A loop leucine, with an arginine close by on a helix, sits at the centre of this nanobody's site on the HSR domain of mouse Sp100-rs. None of these binders has been made or assayed, and all structures and binding effects are predictions.

Target sequence: GSPRMSTEQENTEMHLIECMLKHFKIQKVAISNAIRSTFPFLESLRDREFITGKMYEDLLDSCRSLVPVDKVIYRALEELEKKFDMTVLCKLFNEVNMEKYPDLNLLRRSFECGAK

Starting nanobody: QVQLVESGGGLVQAGGSLRLSCAASGSIESINAMGWYRQAPGKQRELVAAIRKDGRTLYGDFVKGRFTISRGNAKNTVYLQMNSLSVEDTAVYYCAAVLDSEDDDPTHYWGQGTQVTVSS

Predicted structure:
């Protein structure tokens, strides 16, 4: 048969994804507090198709109406939750985001520890 | 490039009223919305009220009809009428503004804050 992935590797990845999704759901408020400006976070989500162009424009319009930035970010994180896989964490904690939003450092570590 | 100056804060007894004022200067023609946030000790800054240049308003859930935001002169002055104040309304109140920009990074501008203290 095809040697794409063993059953053991599939079960381990599924368990890890489930654990990370659970932790992501719990941490959405904390993540939204760490992402204190919309750029480049929302643009990266639009460009990767985690949010539609219309949703992107609606979120920016909310910010331009003085809706709190953390609430705008939280709404975007709800969409990320719906499309959650292991690449989501890599995209969230990429180097651009880590430089722009340094408070994400503690949160990234919690995902590394929370997998246990 | 917007500067915001608040006034009207102070001490008031529970059940009383205050009116806050905020004047903007600088690039005021570009303002898309002005409004008020507040921050109590140990809490995060939260939206109280906002008014867009087109007149649409937004209020925080805790306001429950007690506060009213209004615009004074064309685009550069806003007021917050606060009625039925309680001790839970004690906070530093910050004027806020955001510009109408084609820029994809809408920055909120802040005043220095004015203290509102509600005594029981």
């Amino acid at each position: 048969g095809s040697p794409r992935m063993s059953t053991e590797q599939e079960n381990t990845e599924m368990h890890l994804i489930e654990c990370m999704l659970k932790h992501f759901k719990i941490q959405k408020v904390a993540i939204s507090n760490a992402i204190r400006s919309t750029f480049p976070f929302l643009e990266s989500l639009r460009d990767r198709e985690f949010i539609t162009g219309k949703m992107y424009e609606d979120l920016l319009d909310s910010c331009r109406s003085l809706v709190p930035v953390d609430k705008v970010i939280y709404r975007a994180l709800e969409e990320l939750e719906k499309k959650f896989d292991m690449t989501v964490l890599c995209k969230l904690f990429n180097e651009v985001n880590m430089e722009k939003y340094p408070d994400l450092n503690l949160l990234r570590r919690s995902f590394e520890c929370g997998a246990k | 490039q917007v500067q915001l100056v608040e006034s009207g804060g102070g001490l008031v007894q529970a059940g009383g009223s205050l009116r806050l004022s905020c004047a903007a200067s600088g690039s005021i023609e570009s303002i898309n919305a002005m409004g008020w946030y507040r921050q109590a000790p140990g809490k995060q800054r939260e939206l109280v009220a906002a008014i867009r240049k087109d007149g649409r308003t937004l209020y925080g859930d805790f306001v429950k009809g007690r506060f009213t935001i209004s615009r004074g002169n064309a685009k550069n002055t806003v007021y917050l009428q606060m009625n039925s104040l309680s001790v839970e309304d004690t906070a530093v109140y910050y004027c806020a503004a955001v510009l109408d920009s084609e820029d994809d990074d809408p920055t909120h501008y802040w005043g220095q804050g004015t203290q509102v203290t509600v005594s029981s």

Numbering is sequential along each chain. At the start, binder A33, A50, A96, V98 and H108 surround target L66, and binder Y37 hydrogen-bonds to its backbone. Binder R52 forms a salt bridge with target D61, while CDR1 and CDR3 both meet target R64. Each trial mutates the working design, the best so far.

Trial 1 places N32Q in CDR1, which makes for a far worse predicted binder. Binder N32 hydrogen-bonds to the backbone of target R64, whereas the variant has no reliable bound structure. The longer amide may fit poorly with the loops as they stand.

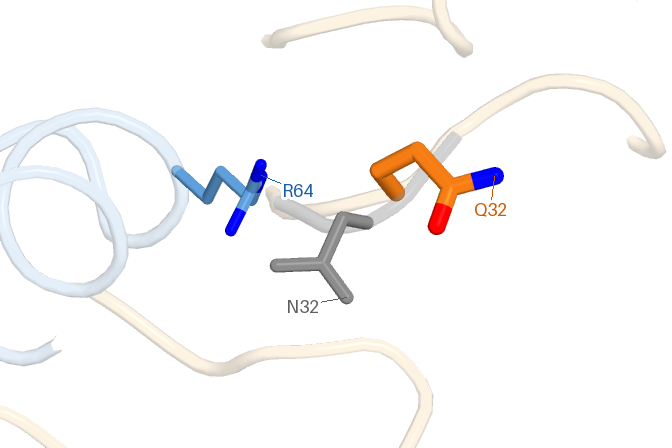
N32Q beside target R64, with the old side chain in gray, the new in orange and the target in blue. Dashes in these pictures mark polar contacts in a single prediction; the description keeps to bonds found in a majority of the models.

In trial 2, the CDR3 variant P106V is predicted to perform worse than the working design. Proline rests against target L60, C63 and R64, and valine keeps only the latter pair. Binder H108 also stops packing against C63. These losses seem to outweigh new contacts with target V67 and T38.

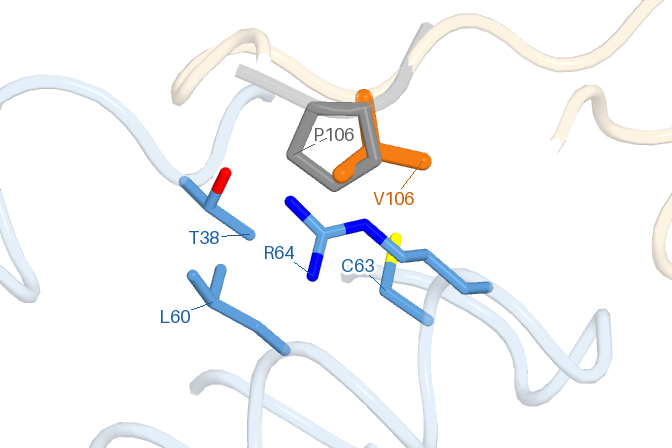
P106V with target T38, L60, C63 and R64.

The computed binding call for trial 3, I28T/V98A/D104G, is a gain. In CDR3, alanine still touches target R64 and L66. Glycine removes a negative charge near target E43 and hydrogen-bonds to R64 through its backbone. Binder D100 gains a salt bridge with R64, and binder N32 trades its hydrogen bond for packing. CDR1 position 28 has no lasting contact in either form. Relief of repulsion plausibly helps, but no mutation is isolated. All three enter the working design.

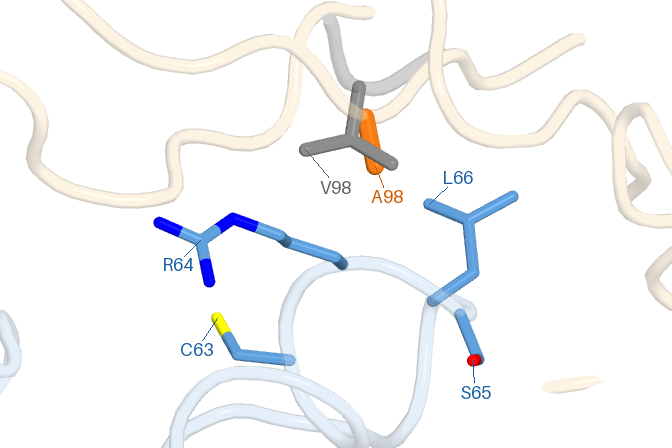
V98A with target C63, R64, S65 and L66.

Trial 4, E29S/N32H/P106V, yields a binder predicted to be worse. Binder position 29 stays out of steady contact, and histidine adds a hydrogen bond to target R64. Valine's backbone bonds to target T38, but contact with target L60 disappears, and binder L47 leaves target P68. The added polar contacts may not repay the lost packing.

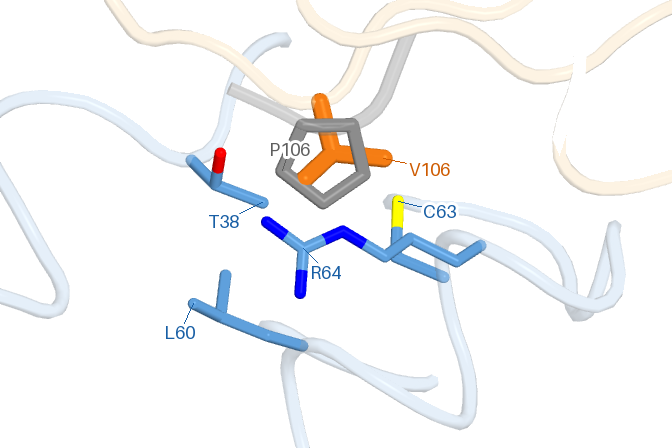
P106V in the triple variant, with target T38, L60, C63 and R64.

The D100E variant of trial 5 is expected to bind less well than the working design. Aspartate lies against target R64 in a salt bridge, while glutamate only grazes it. Binder D105 also leaves target F39. Since the charge is unchanged, side-chain placement is the likelier cause.

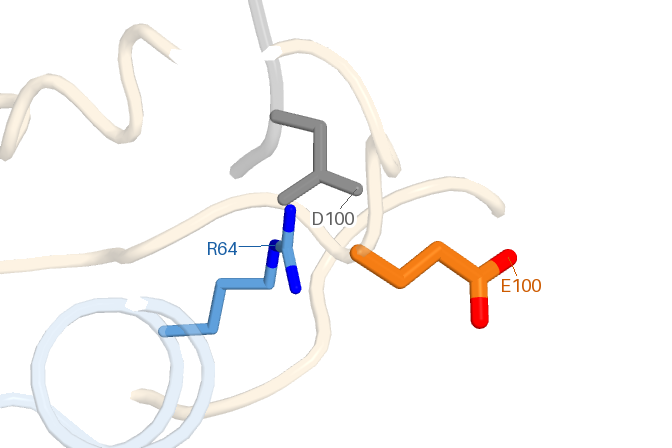
D100E near target R64, with the old binder laid onto the new pose.

For trial 6, P106V/T107V, the prediction is a loss. Neither residue at CDR3 position 107 holds a contact. As in trial 2, binder V106 misses target L60 and binder H108 loses its packing against target C63, again suggesting a looser fit against the helix.

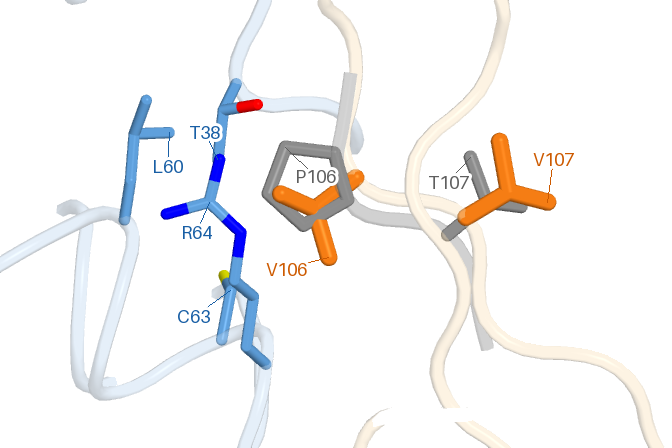
P106V/T107V with target T38, L60, C63 and R64.

Trial 7 puts H108Y in CDR3 and gives a much poorer modelled binder. Tyrosine retains histidine's hydrogen bond to the target C63 backbone and its contact with L66, but no longer packs against C63. The salt bridge from binder D100 to target R64 breaks, and binder N32 and D105 lose packing too. The larger ring may displace the surrounding loops.

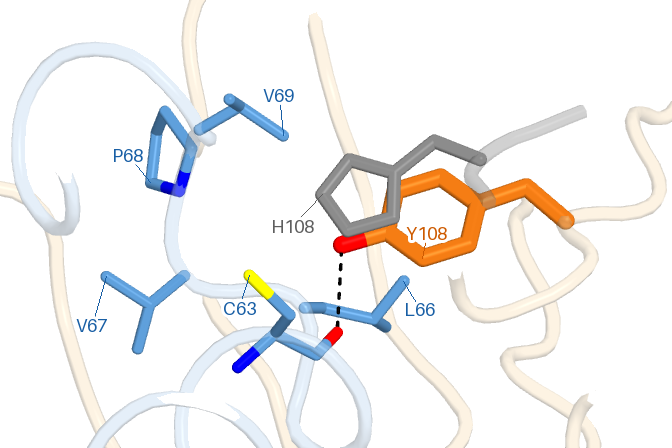
H108Y with target C63, L66, V67, P68 and V69.

In trial 8, D100Q/P106V is predicted to outperform the working design. Glutamine replaces the salt bridge to target R64 with a hydrogen bond and stays packed against it. This time valine keeps target L60, C63 and R64, while adding packing and backbone pairing with T38. Binder D105 bonds to target S37 and T38 and forms a salt bridge with target K100. Given the earlier P106V results, glutamine may let CDR3 settle in a way that suits valine, though D100Q is not tried alone. Both mutations are kept.

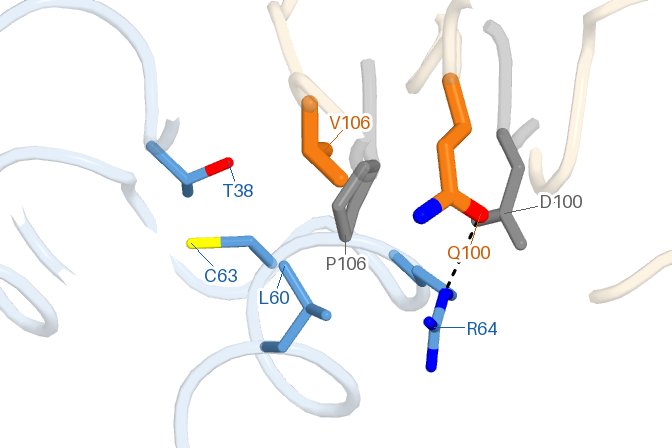
D100Q/P106V with target T38, L60, C63 and R64.

Trial 9 returns to N32Q, and the computed call is a slight gain. Glutamine lies against target R64 just as asparagine does, so the contacts do not explain the difference. The contrast with trial 1 may arise because binder N32 no longer has a backbone hydrogen bond to lose. N32Q joins the working design.

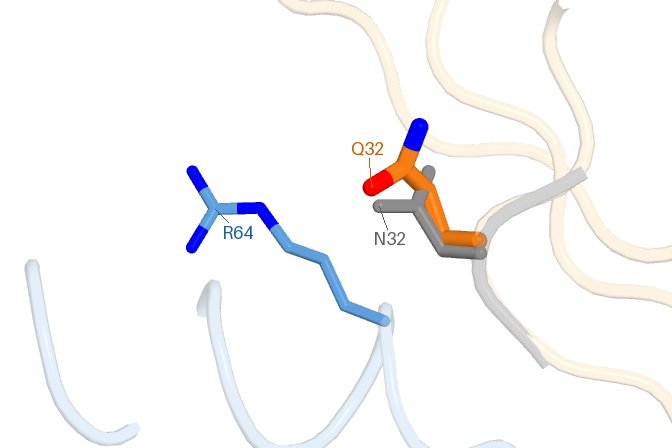
N32Q alongside target R64.

Trial 10, D54S/Q100E, leaves predicted binding about unchanged. CDR2 position 54 makes no persistent contact either way. Glutamate exchanges glutamine's hydrogen bond and packing at target R64 for a salt bridge, and binder R56 gains bonds to target D61 and S65, with no evident net benefit. Neither mutation is kept.

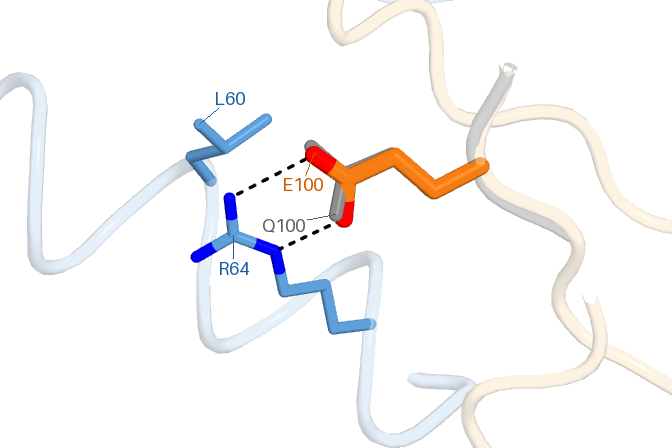
Q100E in the double variant, with target L60 and R64.

The V106E variant of trial 11 is modelled as performing far worse than the working design. Glutamate still reaches target L60, C63 and R64 and adds a salt bridge to R64, but loses valine's packing and backbone pairing with T38. Binder Q32, Y37 and D103 also lose packing, against target R64, L66 and F39 respectively. A charge in this partly hydrophobic spot probably costs more than the ion pair returns.

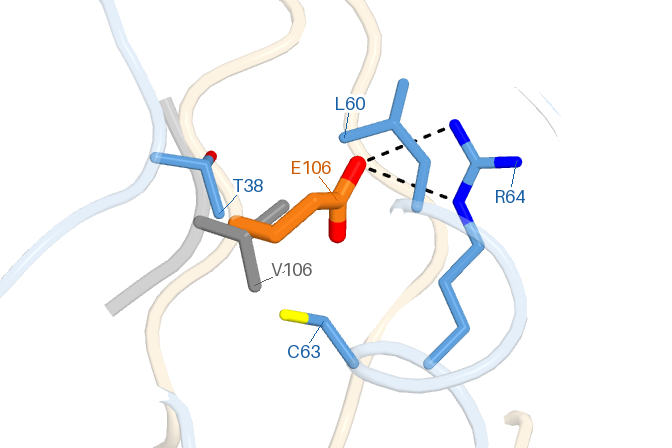
V106E with target T38, L60, C63 and R64.

For Q100E alone, in trial 12, the prediction is essentially no change, and the working design stands. A salt bridge to target R64 again replaces glutamine's contacts, while binder R56 pairs with target D61 and binder D103 leaves target F39. Glutamate forms no such bridge in trial 5, so its reach seems to depend on the neighbouring residues.

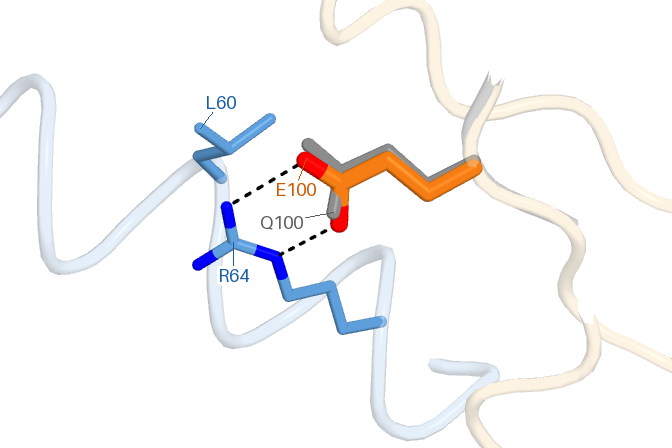
Q100E with target L60 and R64.

Trial 13, A33W/D103F/V106L, makes for a far weaker predicted binder. Beforehand, binder A33 sits against target S65 and L66, binder D103 against F39, and binder V106 between T38 and the helix. The variant cannot be placed with confidence. Crowding by tryptophan near L66 is plausible, but the mutations' effects cannot be separated.

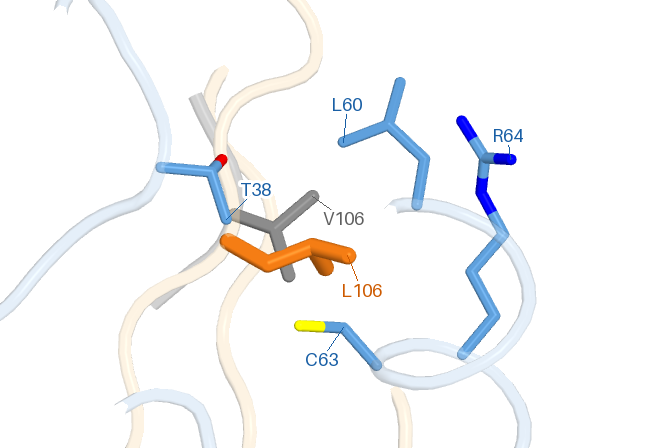
V106L with target T38, L60, C63 and R64.

In trial 14, the CDR1 variant G35L is expected to bind far worse than the working design. Glycine only brushes target L66, and with leucine no dependable complex emerges. The added side chain may occupy space needed by the target loop or by the nanobody's own residues.

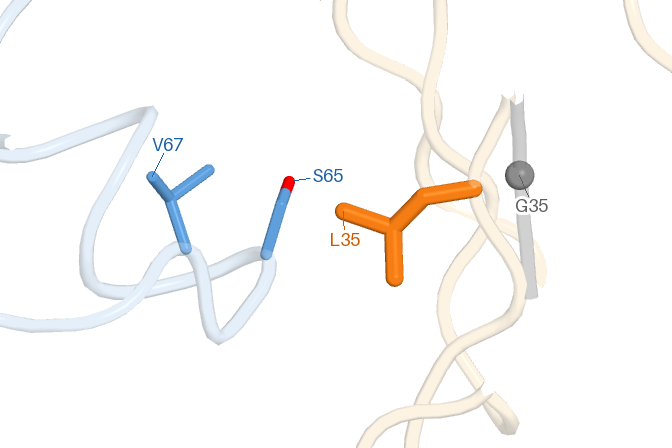
G35L near target S65 and V67, with the old binder laid onto the new pose.

The best design is that of trial 9, I28T/N32Q/V98A/D100Q/D104G/P106V. It has a confidently modelled interface and is predicted to bind far better than the start.

Final nanobody: QVQLVESGGGLVQAGGSLRLSCAASGSTESIQAMGWYRQAPGKQRELVAAIRKDGRTLYGDFVKGRFTISRGNAKNTVYLQMNSLSVEDTAVYYCAAALQSEDGDVTHYWGQGTQVTVSS

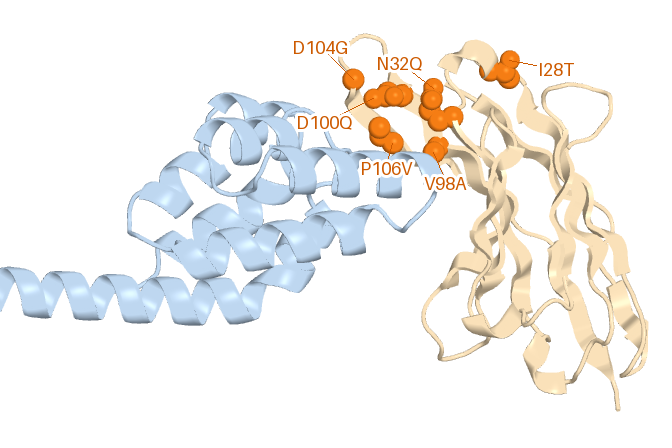
The final complex, with the target in pale blue, the binder in pale orange and side chains that differ from the start as orange spheres.

The predictions favor a pocket for target L66 lined by small binder residues (A33, G35, A50, A96 and A98) together with Y37, L47 and H108. Binder Y37 and H108 also hold the target backbone, and binder R52 pairs with target D61. Target R64 suits glutamine at binder position 100, or about equally glutamate in the final loop, with a slight preference for glutamine at 32 once the other mutations are present. Binder V106 is favored alongside Q100, where it spans target T38 and L60 while binder D105 engages target S37 and K100. The predictions disfavor bulk at binder position 35 and possibly 33, tyrosine at 108, glutamate at 106, and perhaps an acid at 104 near target E43.